# Mutating a minibinder against an Hpt domain protein

The target was an Hpt domain protein from Pirellula sp. SH-Sr6A.

Target sequence: MLMNKKLHSPLAFDPDFTPVLIEFVSNLRLRDAAIREALRSKDLPSLRRIAHQLKGAFGAYGFPALTNLAADVERLIDSGEGLRDIAIASDRLLDAMSLVSAEPETL

Starting minibinder: MERDERDEREERRRRRREAERKQRQIIELFETALRRARQSPDPDERTIRLLEAMMGPELDFLADLAEAAEQ

Predicted structure:
């Protein structure tokens, strides 16, 4: 990614959701750490569980690109793919997670 | 050597407990938001349903963190 453009949610414009959105984004580092630990330990059941939870969370919080990336990790594990391909998909998810912002997108 | 490994295990447990506490904070925010939305004189069902959907994966993650902290 030559341009580190942040990823935004339409929920950032809704006061009913901004406090939970801010905290969710602030807590993504916990999910990042859990993914990295699962990869280090080669713990695919844990990695699958994390990916499944993130697929649901990113869909609900309004980050469809990350929903797709989390779904890819889950799918590769379910398909019995090798650890290398699973790690590549996981790194793509981690990279995208680092771009998530709770701020409204300014146009 | 074994002292170093014991120290690392203690640090991991401390980080896991801290992670659990932080995750409990987002759950408290959801509970507050849901209470306000449900007690509104004109409740917005879409807002309530979305908050419930967002909360589910967070509760699942909290349960995982709580389990890990006990190990």
């Amino acid at each position: 990614m030559l341009m580190n453009k942040k990823l935004h949610s339409p929920l950032a414009f809704d006061p009913d959701f901004t406090p939970v959105l801010i905290e969710f984004v602030s807590n993504l580092r916990l999910r990042d750490a859990a993914i990295r630990e699962a990869l280090r330990s080669k713990d695919l059941p844990s990695l699958r569980r994390i990916a499944h939870q993130l697929k649901g969370a990113f869909g609900a919080y309004g980050f469809p690109a990350l929903t797709n990336l989390a779904a890819d990790v889950e799918r590769l594990i379910d398909s019995g793919e090798g650890l290398r391909d699973i790690a590549i998909a996981s790194d793509r998810l981690l990279d995208a997670m680092s771009l998530v912002s709770a701020e409204p997108e300014t146009l | 050597m074994e002292r170093d490994e014991r120290d690392e295990r203690e640090e991991r447990r401390r980080r896991r407990r801290e992670a659990e506490r932080k995750q409990r904070q987002i759950i408290e925010l959801f509970e507050t938001a849901l209470r306000r939305a449900r007690q509104s004189p004109d409740p917005d069902e879409r807002t309530i349903r979305l908050l419930e959907a967002m909360m589910g994966p967070e509760l699942d993650f909290l349960a995982d963190l709580a389990e890990a902290a006990e190990q």

All structures and effects on binding here were computed, not measured, and reflect how a structure prediction model judged the interface.

## The contact faces of the two helices

The first mutant combined I26Q and L29F in the binder's helix 1, and it scored far below the starting design. I26 had rested against target E23 and F24. Glutamine kept E23 and hydrogen-bonded to target Y61, but lost F24, while the ring at 29 added target P19 to its contact with E23. Placing a polar group in a greasy spot may have been costly, though neither mutation was tested alone.

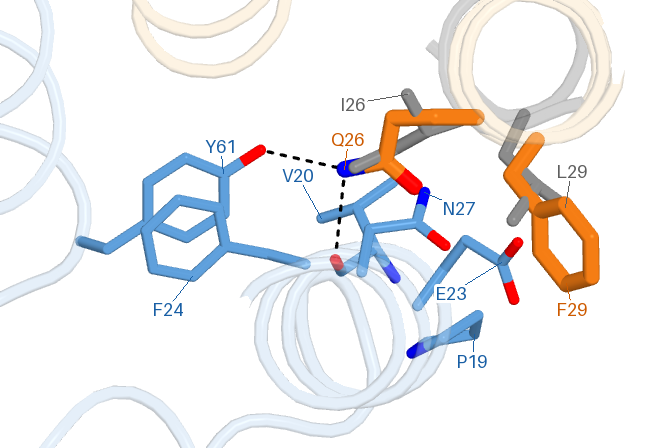
I26Q and L29F near target E23, F24 and Y61, with old side chains in gray, new ones in orange and target residues in blue. Here and below, any dashes link polar atoms that lie close in one sampled model; the description keeps to bonds found in a majority of the models.

L51E, in helix 2, was predicted to bind far worse than the starting design, which remained the current lead. Leucine had leaned on target F17, and with glutamate the binder could not be placed reliably. A charge is probably a poor partner for that aromatic ring.

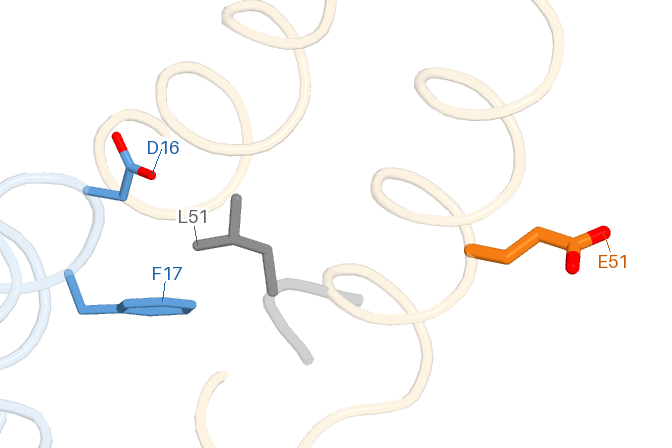
L51E laid onto the earlier design's pose, beside target D16 and F17.

Further along helix 2, P57E left the score essentially unchanged. Glutamate lay against target G56 and A57 as proline had, suggesting that this site tolerates a charge. Elsewhere, contacts came and went, including a new salt bridge from binder E18 to target R29. The mutation was not kept.

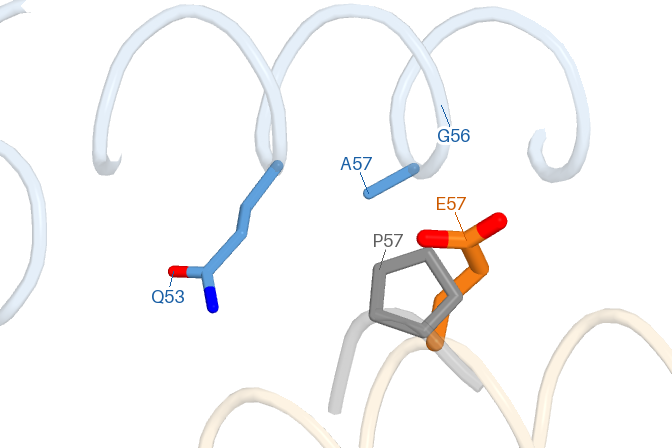
P57E beside target Q53, G56 and A57.

Pairing F30M in helix 1 with T47F in helix 2 also produced a tie, and the current lead stayed. Methionine held on to target V20 but lost Y61, while the new ring at 47 met target D16 and F17, just as threonine had. Both mutations may have been harmless, or their effects may have cancelled.

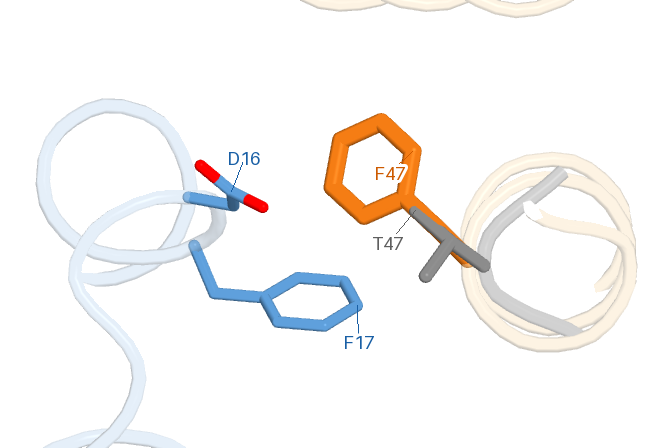
T47F beside target D16 and F17.

K22R in helix 1, together with L51I, ranked far lower than the current lead. K22 had made a backbone hydrogen bond with target N27 and sat near the like-charged target R29. Arginine hydrogen-bonded to target S26 and N27 and touched L30. I51 still met target F17, but binder T47 lost target D16. Branched isoleucine may fit less well than leucine, yet the contacts did not clearly explain so large a drop.

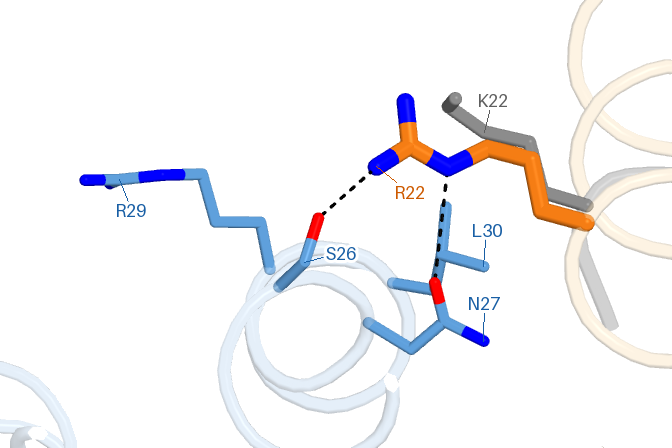
K22R among target S26, N27, R29 and L30.

L29H, in helix 1, was expected to reduce affinity sharply. Leucine had lain against target E23, whereas histidine only grazed P19, V20 and E23. Binder D44 also ended up near the like-charged target D16. The more polar ring probably covered this surface less well.

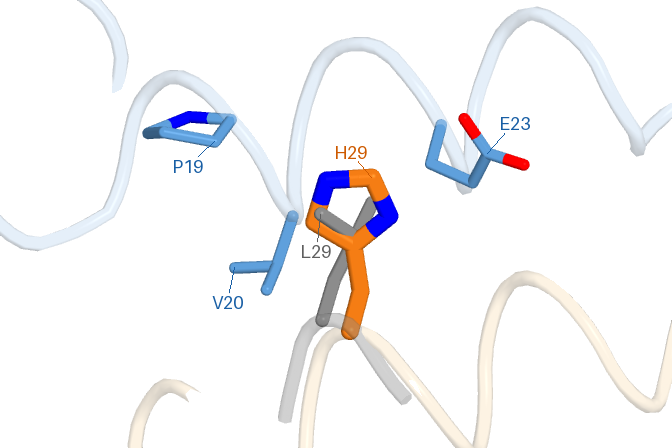
L29H near target P19, V20 and E23.

A double mutation in helix 2, L50I with M54I, was far inferior by the score. Both original residues had touched target L11, F17 and A60, and M54 had also reached Y61. Afterwards, position 50 lost A60 and position 54 lost L11 and F17, while binder K22 lost its hydrogen bond to target N27. Isoleucine is hydrophobic too, so the likelier problem was its shape, which branches next to the backbone.

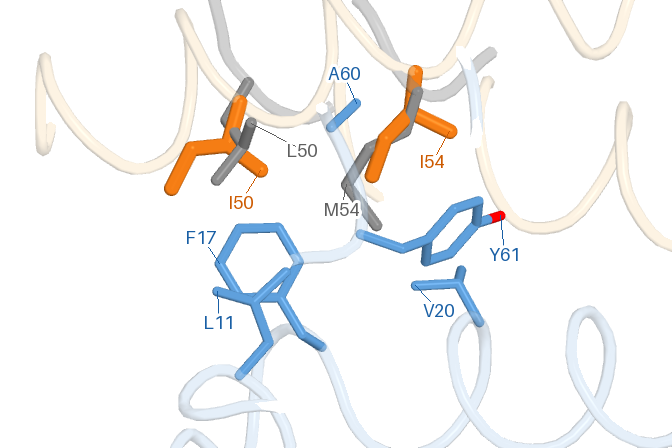
L50I and M54I with target L11, F17, A60 and Y61.

## In and around the hydrophobic core

E20V, in helix 1, scored above the starting design and became the current lead. Neither side chain made a lasting contact with the target, so the interface offered no direct explanation. Removing a negative charge might have altered this highly charged helix in a helpful way. Subsequent mutants all carried E20V.

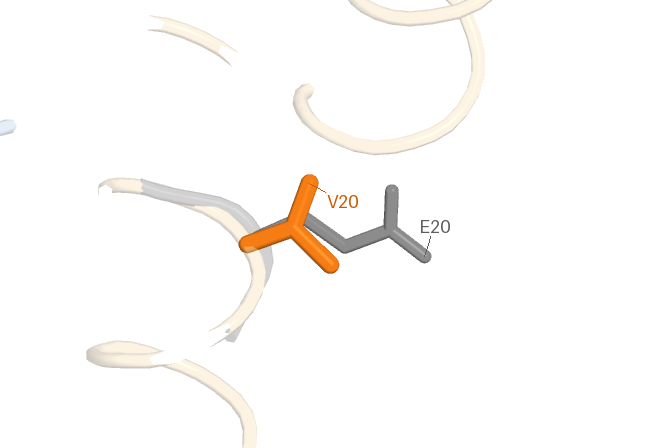
E20V on the binder, with no target residue close enough to be drawn.

With M54F, the design was predicted to bind far worse than the new lead. Methionine had stretched across the target's hydrophobic patch around F17 and Y61, and the mutant gave no trustworthy binding arrangement. Together with the earlier mutant containing M54I, this suggested that the site needs a slender, flexible chain.

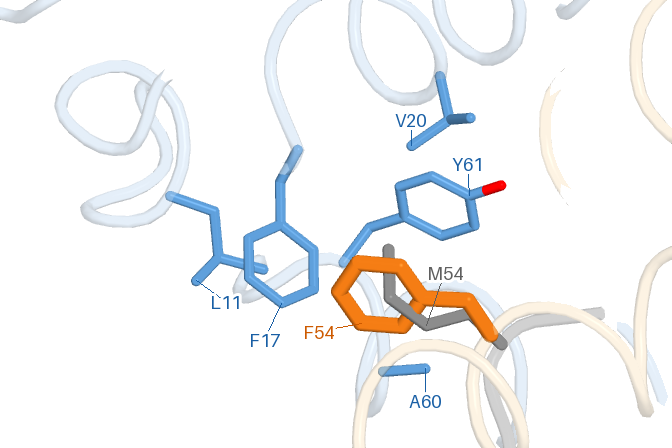
M54F with target L11, F17, V20, A60 and Y61.

## The side facing target N27 to R31

K22I ranked level with the current lead and was not adopted. In that lead, lysine formed a salt bridge with target E23 and a backbone hydrogen bond with N27, but sat near the positive R29. Isoleucine exchanged all of this for a contact with target L30, and binder P57 gained a backbone hydrogen bond with target R31. The lost attractions may have been offset by new contacts and less repulsion.

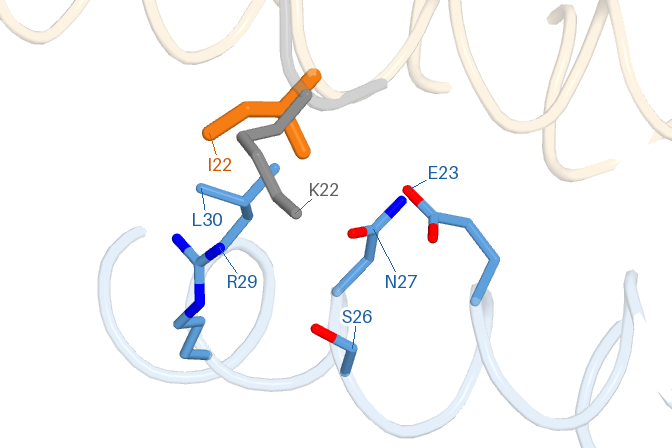
K22I near target E23, N27, R29 and L30.

In helix 2, F61L made no real difference to the score and was also left behind. The ring had touched target L30 and R31, while the smaller leucine reached only R31. Helix 1 contacts shifted too, with binder E18 replacing A19 against target L30, which may have compensated.

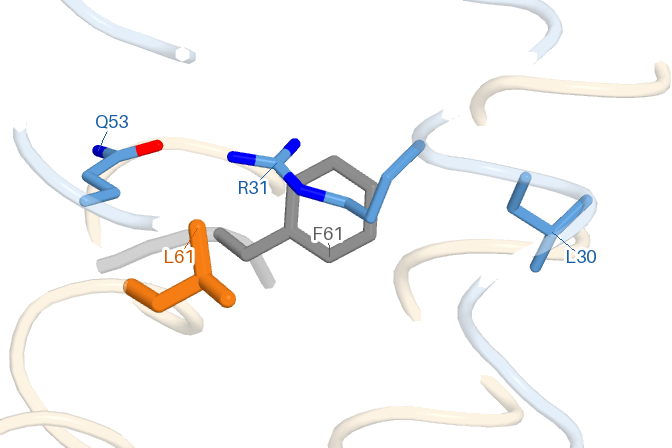
F61L beside target L30, R31 and Q53.

K22F fell far below the current lead. Where lysine had made polar links to target E23 and N27, the mutant could not be docked with any confidence. Since isoleucine had been tolerated, the bulky ring was a more plausible cause than the missing charge.

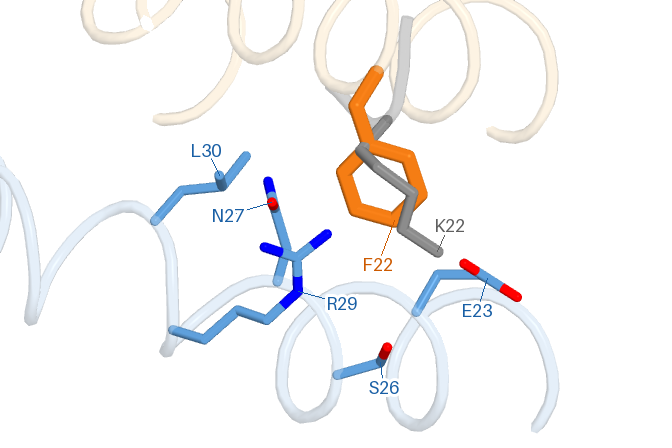
K22F near target E23, N27, R29 and L30.

## Across the face from target F17 to Y61

The combination of I26L in helix 1 and P57I in helix 2 was expected to enhance affinity, and both mutations joined E20V in the current lead. L26 kept target E23 and F24 and added V20. I57 touched target G56 and A57, where proline in the previous lead had touched only A57. Binder M54, however, lost target L11 and A60. Leucine may fill its site better, and removing proline may steady the helix, but the credit could not be divided.

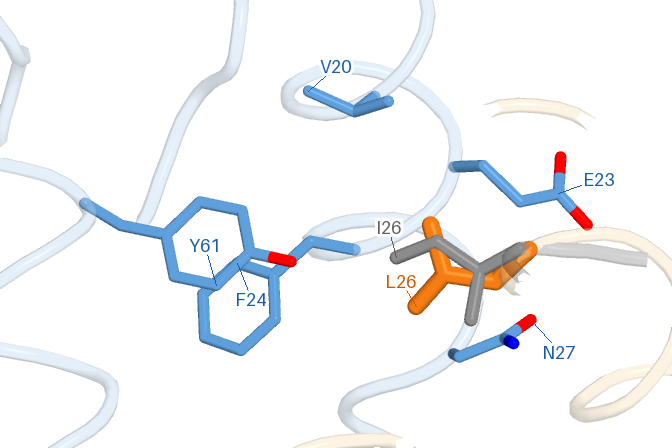
I26L with target V20, E23, F24 and Y61.

F30W plus L50I ranked far lower than this lead. Tryptophan met target V20 and Y61, as phenylalanine had, while position 50 kept target F17 but lost A60. Binder T47 also lost target D16, and binder M54 lost target F17. The pattern suggested a loosened helix 2, although this pair alone could not show which mutation was responsible.

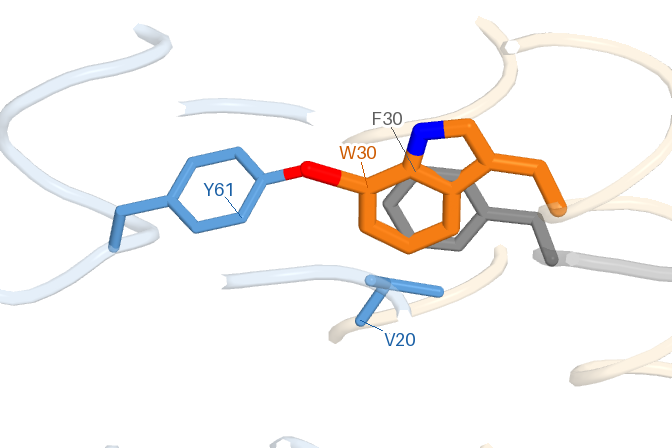
F30W beside target V20 and Y61.

A19V in helix 1 with L51M was inferior by the score, a clear drop but a less severe one. Valine kept alanine's contact with target L30, and methionine touched target D16 as well as F17. Meanwhile, binder T47 lost target D16, and binder Q23 lost a hydrogen bond to target N27. Either new side chain might have nudged its neighbours out of place.

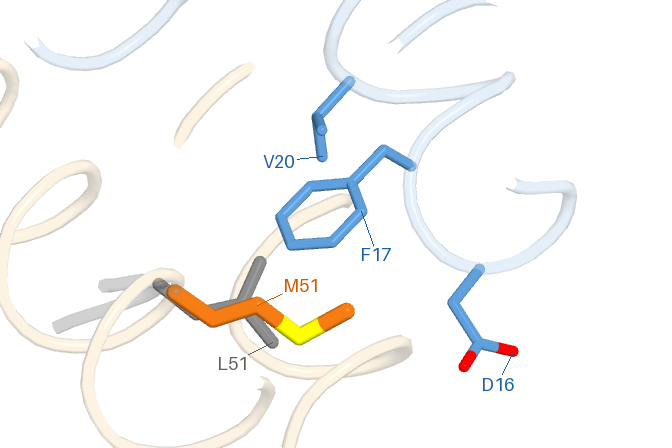
L51M near target D16, F17 and V20.

F61N was predicted to bind about as well as the current lead and was not carried forward. Asparagine left target L30 and R31 for Q53. Among other shifts, binder R12 gained a salt bridge with target E37, and binder Q23 lost its bond to target N27. With leucine also tolerated, the ring at 61 appeared dispensable.

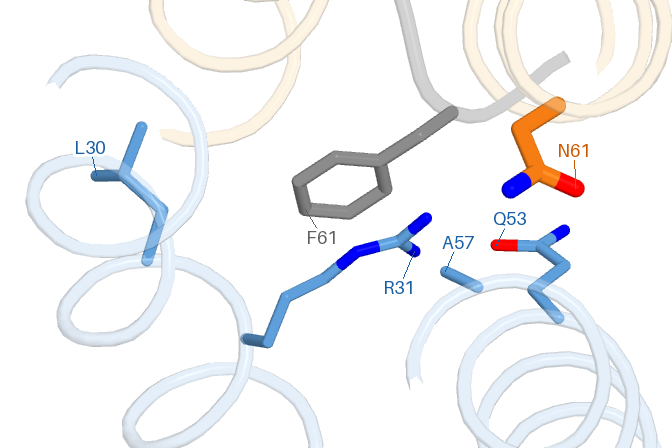
F61N with target L30, R31, Q53 and A57.

On its own, F30W scored far below the current lead. Tryptophan retained target V20 and Y61 and even added a hydrogen bond to Y61, but binder T47 and M54 again lost target D16 and F17, respectively. F30W was thus enough for a large drop without L50I, perhaps because the bigger ring pushed helix 2 off its contacts.

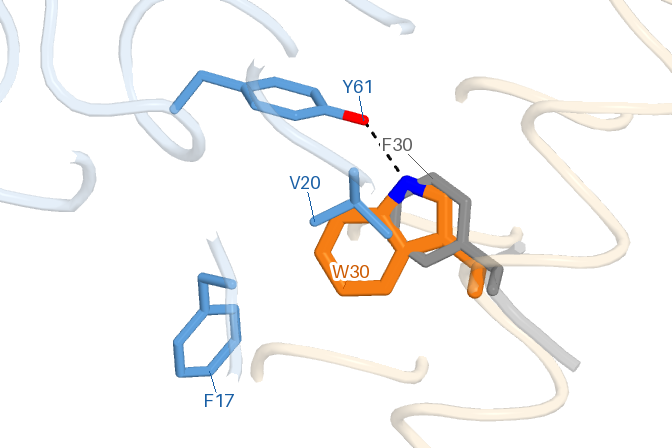
F30W with target F17, V20 and Y61.

## The interface as a whole

The best design carried E20V, I26L and P57I. It ranked higher than the start, and its interface was predicted with confidence.

Final sequence: MERDERDEREERRRRRREAVRKQRQLIELFETALRRARQSPDPDERTIRLLEAMMGIELDFLADLAEAAEQ

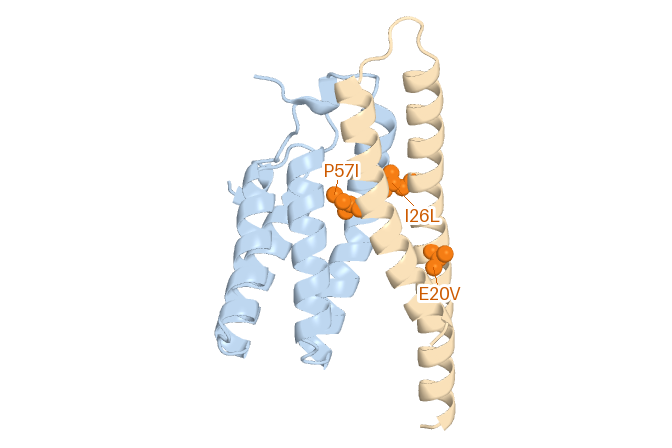
The final complex, with the target in pale blue, the binder in pale orange and the side chains changed by E20V, I26L and P57I as orange spheres.

The predictions favored a closely fitted hydrophobic face. On helix 1, binder L26, L29 and F30 covered target P19, V20, E23, F24 and Y61. On helix 2, binder L50, L51 and M54 gathered around target F17, while I57 covered target G56 and A57. Salt bridges from binder E18, K22, E58 and D64 to target R29, E23, R31 and R49, respectively, bordered this core, though only K22 among them was mutated.

There was room for variation at binder positions 57 and 61, which accepted polar or hydrophobic residues, and at 22, which accepted isoleucine. Away from the target, valine was preferred to glutamate at binder position 20.

In the core, the predictions favored leucines at 26, 29, 50 and 51, a flexible methionine at 54, and nothing larger than phenylalanine at 30, with the evidence for 26 and 50 coming only from paired mutations. They argued against polar replacements at 29 and 51, aromatic rings at 22 and 54, and gaining a hydrogen bond at the expense of hydrophobic fit.